Substitutions in a minibinder against a bacterial MmcQ/YjbR family DNA-binding protein

Target sequence: MSFSGATEEVQWEDHLLFKVGGKIFVISALDNTAENMMSMKCDPEIFDELVESEGIVPAPYLAKAKWIAVKKNCRLKPAELKALIKTSYNLVFQKLPKRVKTEIQFPS

Starting binder sequence: SMIERTIRLAEKYLAEAGPDKQWLFAALIEIGKNGLPPLWEVLEQAFNDGEFNFKSEEDRKHIKELFDLYAQQ

The two are predicted to dock like this:
């Protein structure tokens, strides 16, 4: 599985939180009418360029943390969206305590 | 409520904040007023991960206090 240790939980009845090691890496809207479909952490090196794309904006309140929000009208292909989600997972995973990272990679 | 007291304390700290972190105090105030706990949690993650460089140690301590108070809820 490409997202080892990932879990999901419903919070705010209309959002899913995807977590690894207890930390959020994706916030997803459950309601199809929501303007922002998903929010995730972005590679800081591409953030400024990426948020110029149609349907991708700095996540509300989280821009300085380099989170993006992806809207329904984005032009991302499914593989591109998966790559952004994988990047968010990796960025959050790398900041986990070493013991937690080891347990996720080498579960008993 | 504890959330309202935390927001009022954040507003006090915003008035004292150095320019480099006014955005963070303001964001926490707005997130708190709009009832968006996942966004507060994301900012706390970034804070605990050392992603914010504070020019003022007082500002860092104030932000830590706000996160600690919020976690009690």

All structures and binding changes here are computational predictions, not laboratory observations.

1. Q: How does the starting binder fare with A26Q in helix 2 and F47H in helix 3? A: The pair is a large predicted loss. Neither original residue has a steady target contact, yet the variant cannot be placed reliably on the target. The polar replacements may disturb the binder's own packing. The starting design remains the running best.

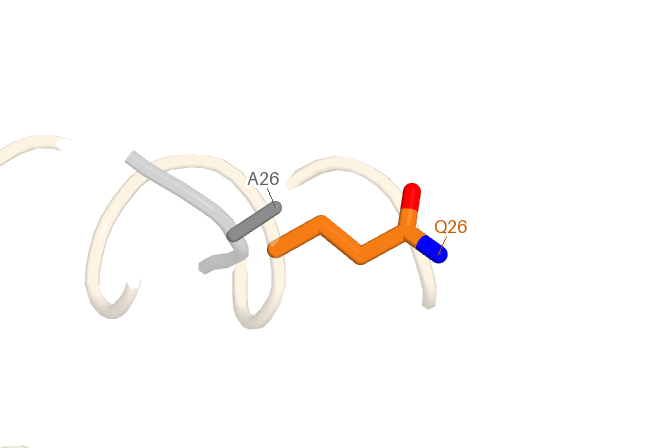
Binder substitution A26Q overlaid on the earlier pose, with the old side chain gray and the new one orange; target residues, blue in close-ups, are too distant to appear. Dashes in these pictures mark polar contacts in a single prediction; the text follows the consensus of the predictions, so the two can differ.

2. Q: What about A26I together with E65K in helix 4? A: This variant scores below the running best and is dropped. Neither position touches the target steadily before or after, so contacts do not explain the loss.

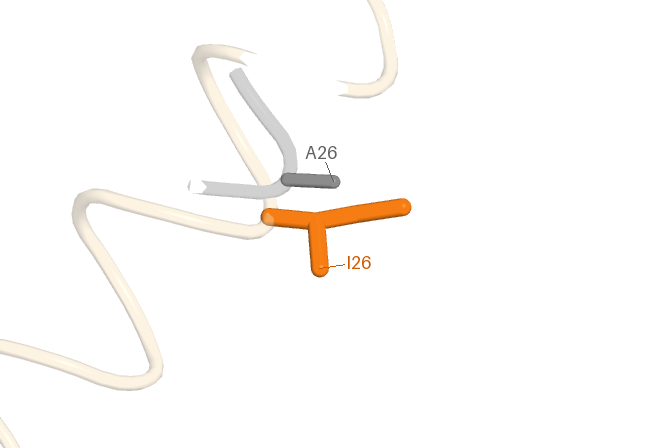
A26I, with no target residue near enough to draw.

3. Q: What follows from Y13F in helix 1 and G32L in helix 2? A: They are predicted to improve binding, and both enter the running best. Neither site makes a lasting target contact in either form. Leucine suits a helix better than glycine and may steady the fold, but the round does not separate the two substitutions.

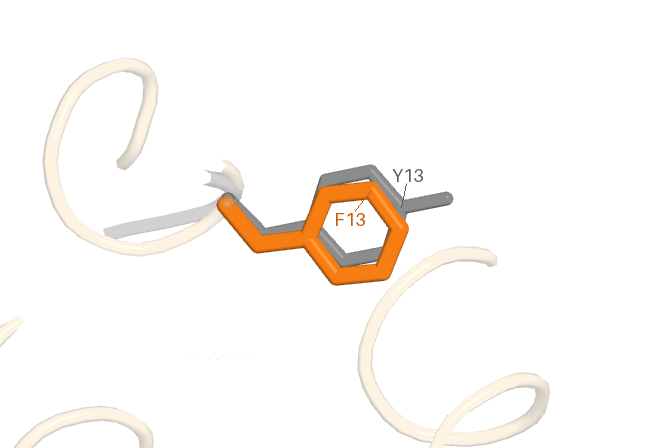
Y13F, with no target residue in range.

4. Q: How do L39A in helix 3 and F54Y in a loop compare with the running best? A: They score about level with it and are not kept. Alanine still rests against target Y61 and L62, as leucine did, while position 54 has no steady contact. Binder N34 gains a hydrogen bond to target Y61 and binder P38 reaches target H15 and I27, but binder F52 leaves target A65.

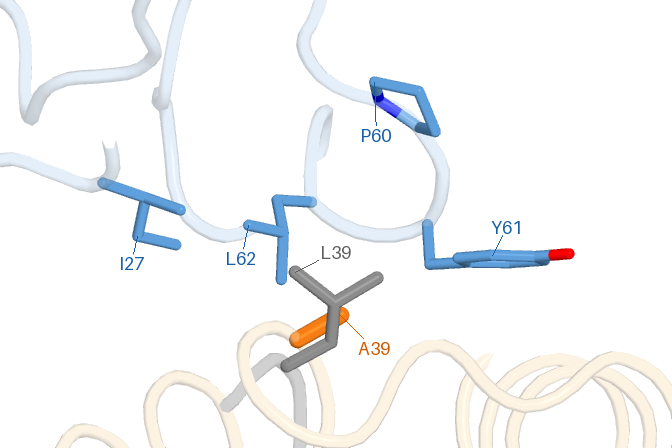
L39A beside target I27, P60, Y61 and L62.

5. Q: What happens with E41K in helix 3 and E51I in a loop? A: They are predicted to impair binding severely and are discarded. Binder E41 had formed a salt bridge with target K19, and binder E51 another with target K41. Reversing one charge and erasing the other probably suits these lysines poorly, and no dependable pose emerges.

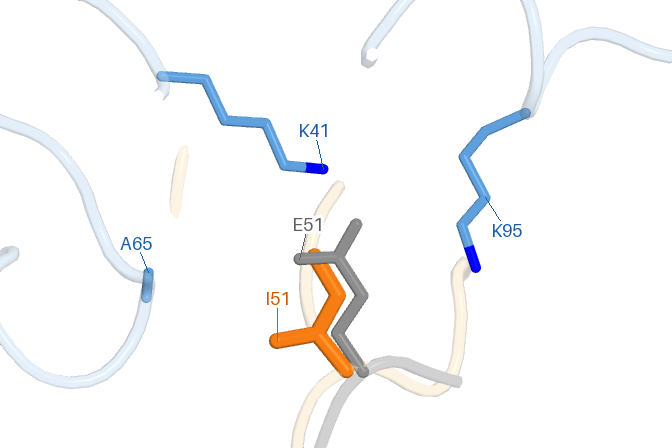
E51I overlaid on the earlier pose, near target K41, A65 and K95.

6. Q: And L43F in helix 3 with E51Q? A: This is a large predicted loss, so the running best stands. The binder's placement becomes uncertain. Glutamine has glutamate's shape but not the charge that paired with target K41, and phenylalanine may be too bulky where binder L43 met target L62. Either could be responsible.

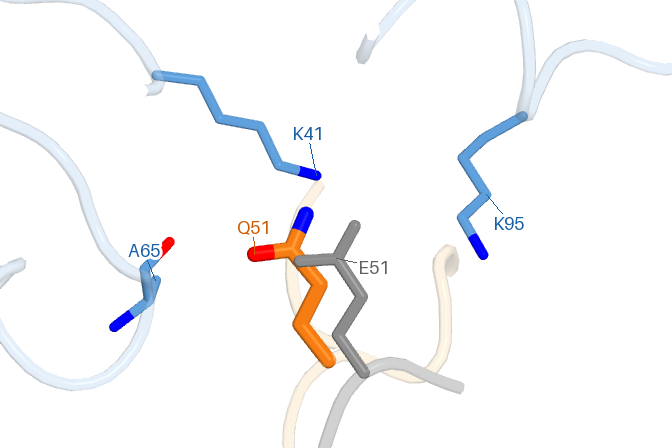
E51Q near target K41, A65 and K95.

7. Q: What is the effect of E30L in helix 2 and L36E in the following loop? A: The variant scores far below the running best and is set aside. Both original residues lie against target Y61. Binder L30 still does, but E36 only grazes target H15. Binder N34 gains a hydrogen bond to the tyrosine, apparently too little to offset the changes around that ring.

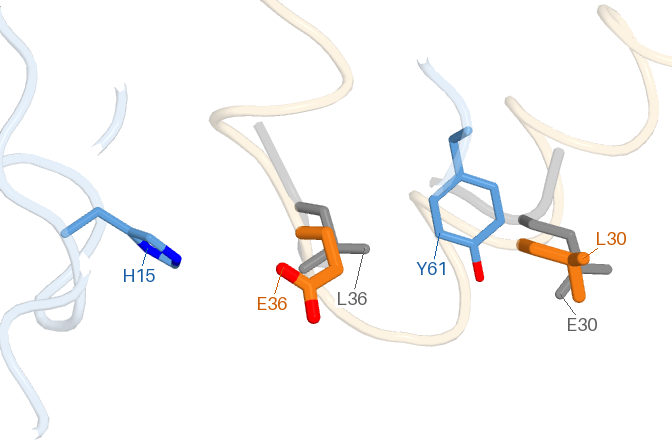
L36E and E30L with target H15 and Y61.

8. Q: How does the binder respond to I31Y in helix 2 and P37T in helix 3? A: Predicted binding falls sharply, and neither is kept. Binder I31 had pressed against target Y61, and binder P37 against target W12. With no trustworthy pose for the variant, crowding by the larger tyrosine is only one possible cause.

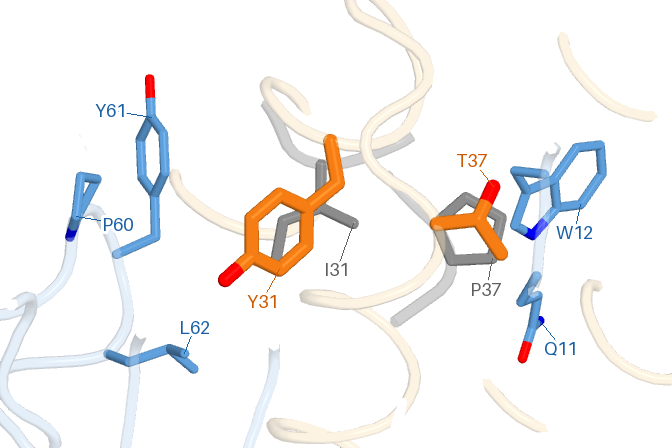
I31Y and P37T near target Q11, W12, P60, Y61 and L62.

9. Q: What do W23M in helix 2 and P37D do? A: They bring a large predicted loss and are dropped, with the complex left uncertain. Methionine lacks the broad ring that binder W23 laid against target K64, and aspartate puts a charge where proline met target W12. Both plausibly weaken packing.

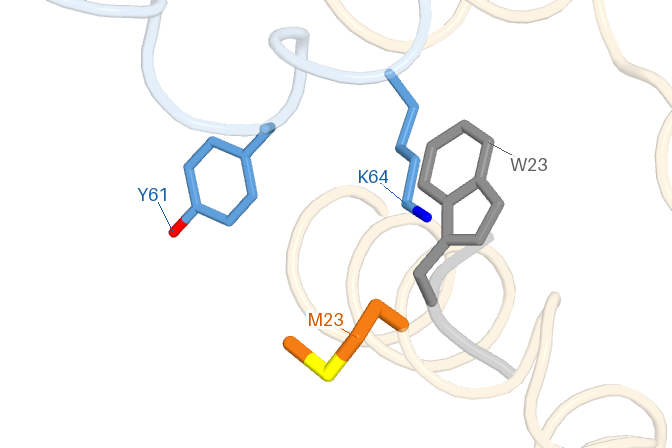
W23M near target Y61 and K64.

10. Q: What results from W23E with Q45R in helix 3? A: The pair scores far below the running best, which stays. Binder E23 hardly reaches target K64. Binder R45 loses glutamine's hydrogen bond to the backbone of target I24 and brings a positive charge close to target K23, probably a repulsion. The binder shifts, losing its salt bridges from E41 to target K19 and from D49 to target K23, along with P37's contact with target W12.

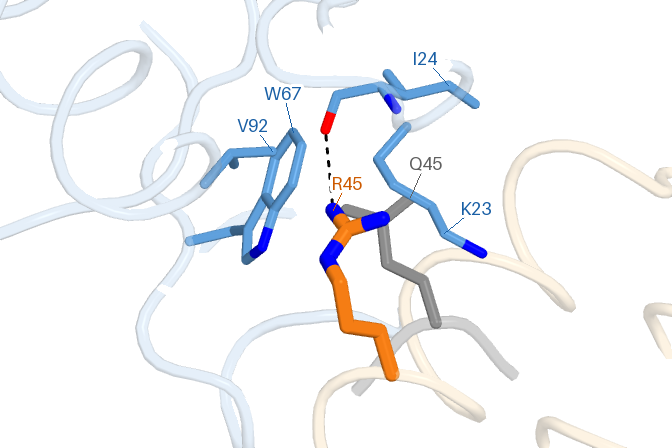
Q45R among target K23, I24, W67 and V92.

11. Q: How do G35F in a loop and V42D in helix 3 fare? A: They are predicted to impair binding greatly and are rejected. No reliable pose is found. Binder V42 had nestled among target I24, L62 and W67, where burying a charge should be costly. Binder G35 only brushed target W12, but its flexibility may matter to the loop.

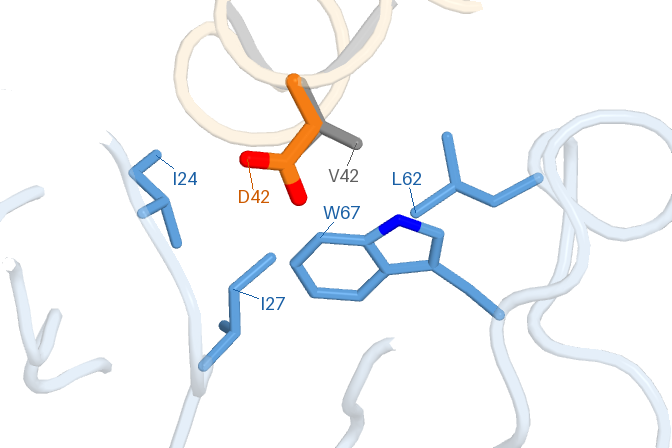
V42D overlaid on the earlier pose, among target I24, I27, L62 and W67.

12. Q: What does L36N with L39A give? A: A predicted gain, and both join the running best. Binder N36 keeps leucine's contact with target Y61, and A39 still meets target Y61 and L62. Binder N34, P38 and F52 change contacts just as in round 4, suggesting that the smaller alanine lets the binder settle differently. That round was level, so the gain may need N36 or the absence of F54Y.

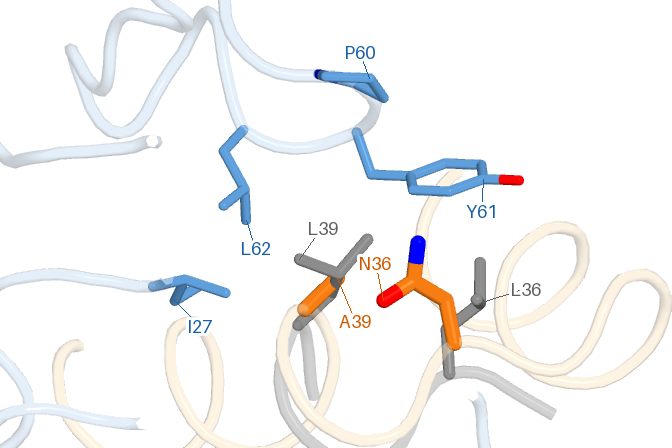
L39A and L36N near target I27, P60, Y61 and L62.

13. Q: What about N34F in helix 2 with A39N? A: Together they score far below the running best and are not retained. Phenylalanine cannot make binder N34's hydrogen bond to target Y61 and finds no steady contact. Binder N39 puts a polar amide against target Y61 and L62, where nonpolar side chains probably fit better. The loss comes even though binder A27 now meets target Y61 and binder F52 returns to target A65.

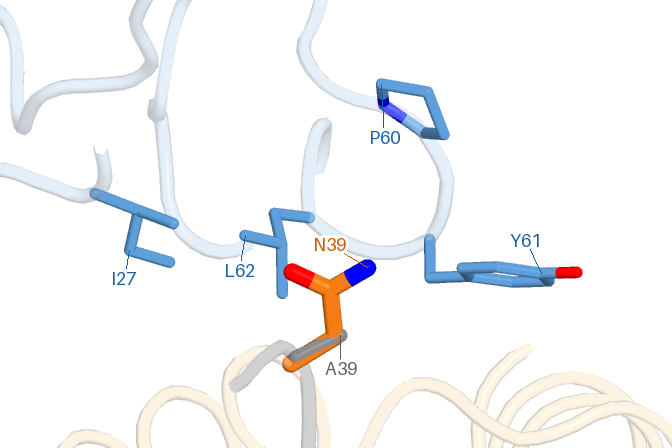
A39N beside target I27, P60, Y61 and L62.

14. Q: How does the design fare with E30I and V42I? A: The result is a large predicted loss, leaving the running best unchanged. Binder I30 still touches target Y61, though binder N36 no longer does. Binder I42 adds target I27 to valine's partners, I24, L62 and W67. The extra carbon may overfill that site, or losing the acid at 30 may be the problem.

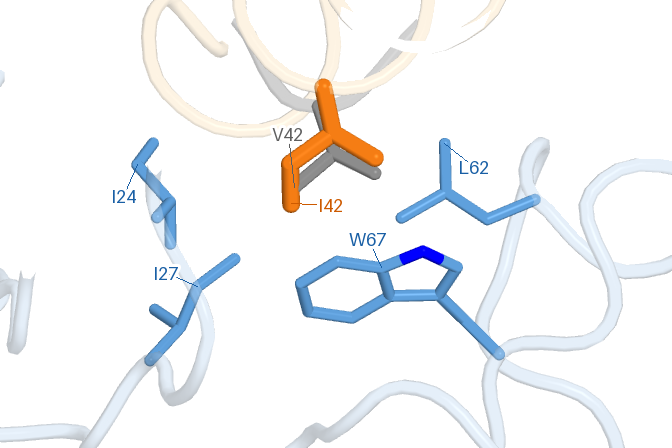
V42I among target I24, I27, L62 and W67.

15. Q: What is the outcome of N36I and Q45Y? A: They are predicted to impair binding markedly, and both are dropped. Binder I36 loses touch with target Y61. Binder Y45 lies against target K23 and I24 but hydrogen bonds to the backbone of target G22 instead of I24. As in round 10, glutamine's original bond may be hard to replace.

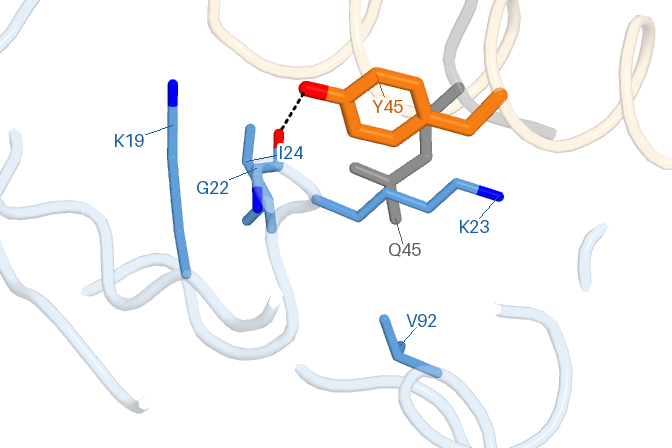
Q45Y near target K19, G22, K23, I24 and V92.

16. Q: What comes of T6I in helix 1 with P37A? A: Predicted binding is essentially unchanged, and the running best stays. Binder position 6 has no steady target contact either way, and A37 meets target W12 as proline did. A small nonpolar side chain seems sufficient here, whereas threonine and aspartate appeared in large losses.

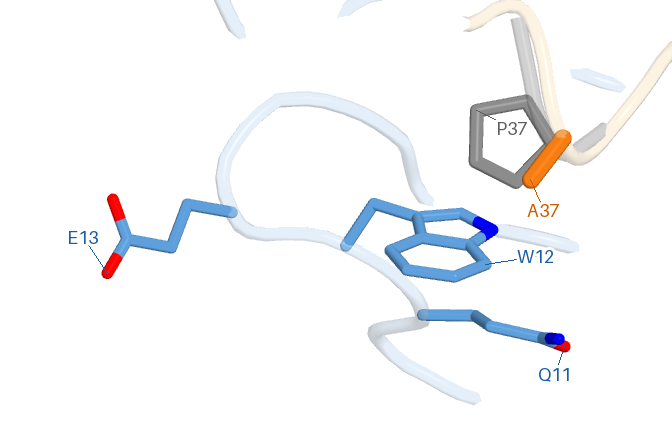
P37A beside target Q11, W12 and E13.

17. Q: And L43S with E51N? A: This variant scores far below the running best and is discarded. Its pose is unreliable. Serine offers little nonpolar surface to target L62, and asparagine cannot form a salt bridge with target K41; either may contribute.

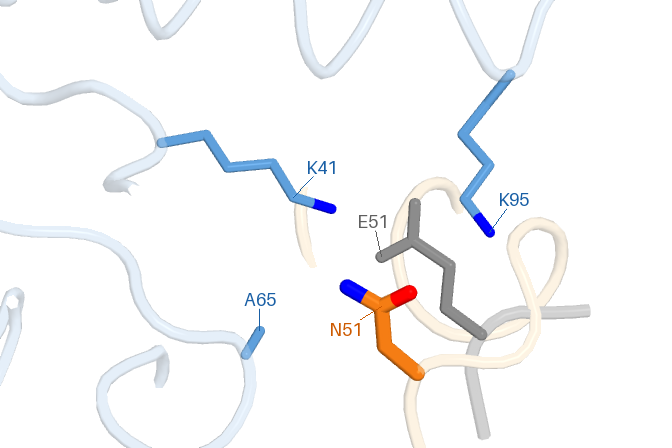
E51N near target K41, A65 and K95.

18. Q: What happens with E30A and E51G? A: A large predicted loss follows, so neither is kept. Binder A30 still touches target Y61, but G51 gives up the salt bridge to target K41 and has no steady contact. Every replacement of binder E51 has accompanied a large loss, which suggests its charge matters, though none was tried alone.

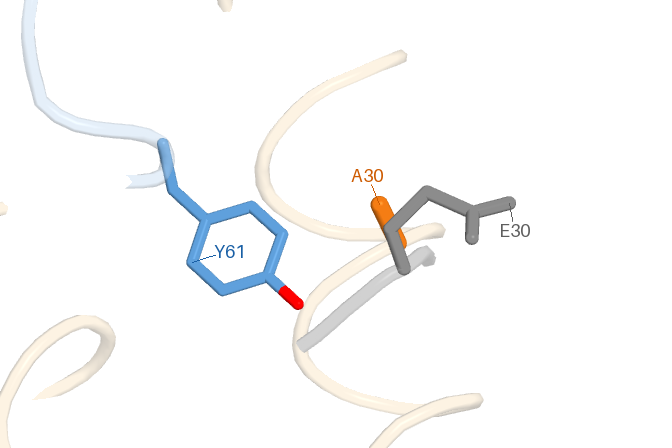
E30A beside target Y61.

19. Q: What is the effect of E30D with I63A in helix 4? A: The pair is predicted to improve binding and becomes the running best. Binder D30 stays against target Y61 and adds a hydrogen bond to it, while binder N34 loses its own. Binder F52 regains target A65. The shorter acid may be better placed for the tyrosine, though I63A, which has no steady target contact, could also contribute.

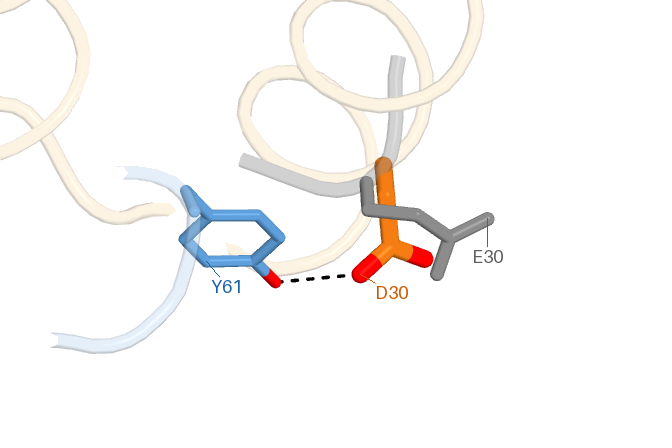
E30D beside target Y61.

The best design overall carries Y13F, E30D, G32L, L36N, L39A and I63A, and is a large predicted gain over the start.

Final binder sequence: SMIERTIRLAEKFLAEAGPDKQWLFAALIDILKNGNPPAWEVLEQAFNDGEFNFKSEEDRKHAKELFDLYAQQ

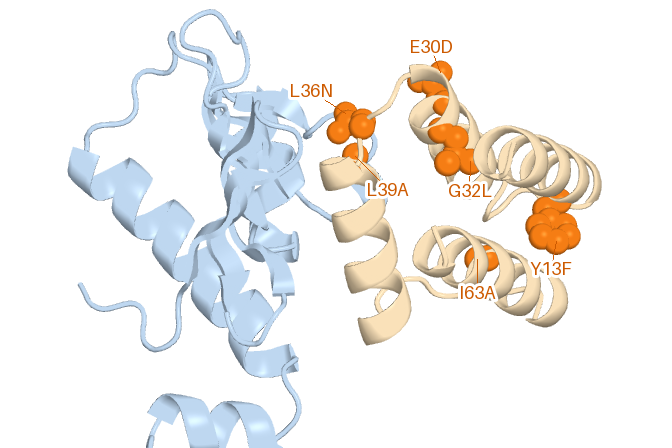
The final complex, with the target pale blue, the binder pale orange and side chains that differ from the start as orange spheres.

What does this target want? The predictions favor a binder whose helix 3 supplies compact nonpolar side chains: proline or alanine at 37 for target W12, P38 for target W12, H15, L17 and I27, V42 for target I24, L62 and W67, and L43 for target L62. They favor surrounding target Y61 with binder A27, I31, N36, a small A39 and a hydrogen-bonding D30.

Around this core, they favor binder W23 against target K64, F52 against target A65, and Q45 bonded to the backbone of target I24. Acids suit the target's lysines, with binder D49 pairing with target K23 and binder E51 with target K41. Binder E41 also seems worth keeping, although the final model retains only its contact with target I24.

The predictions disfavor positive charge at binder 41 or 45, removing the acid at 30 or 51, polar side chains at 37, 39, 42 or 43, and added bulk at 31, 42 or 43. Because substitutions came in pairs, each of these preferences is an inference.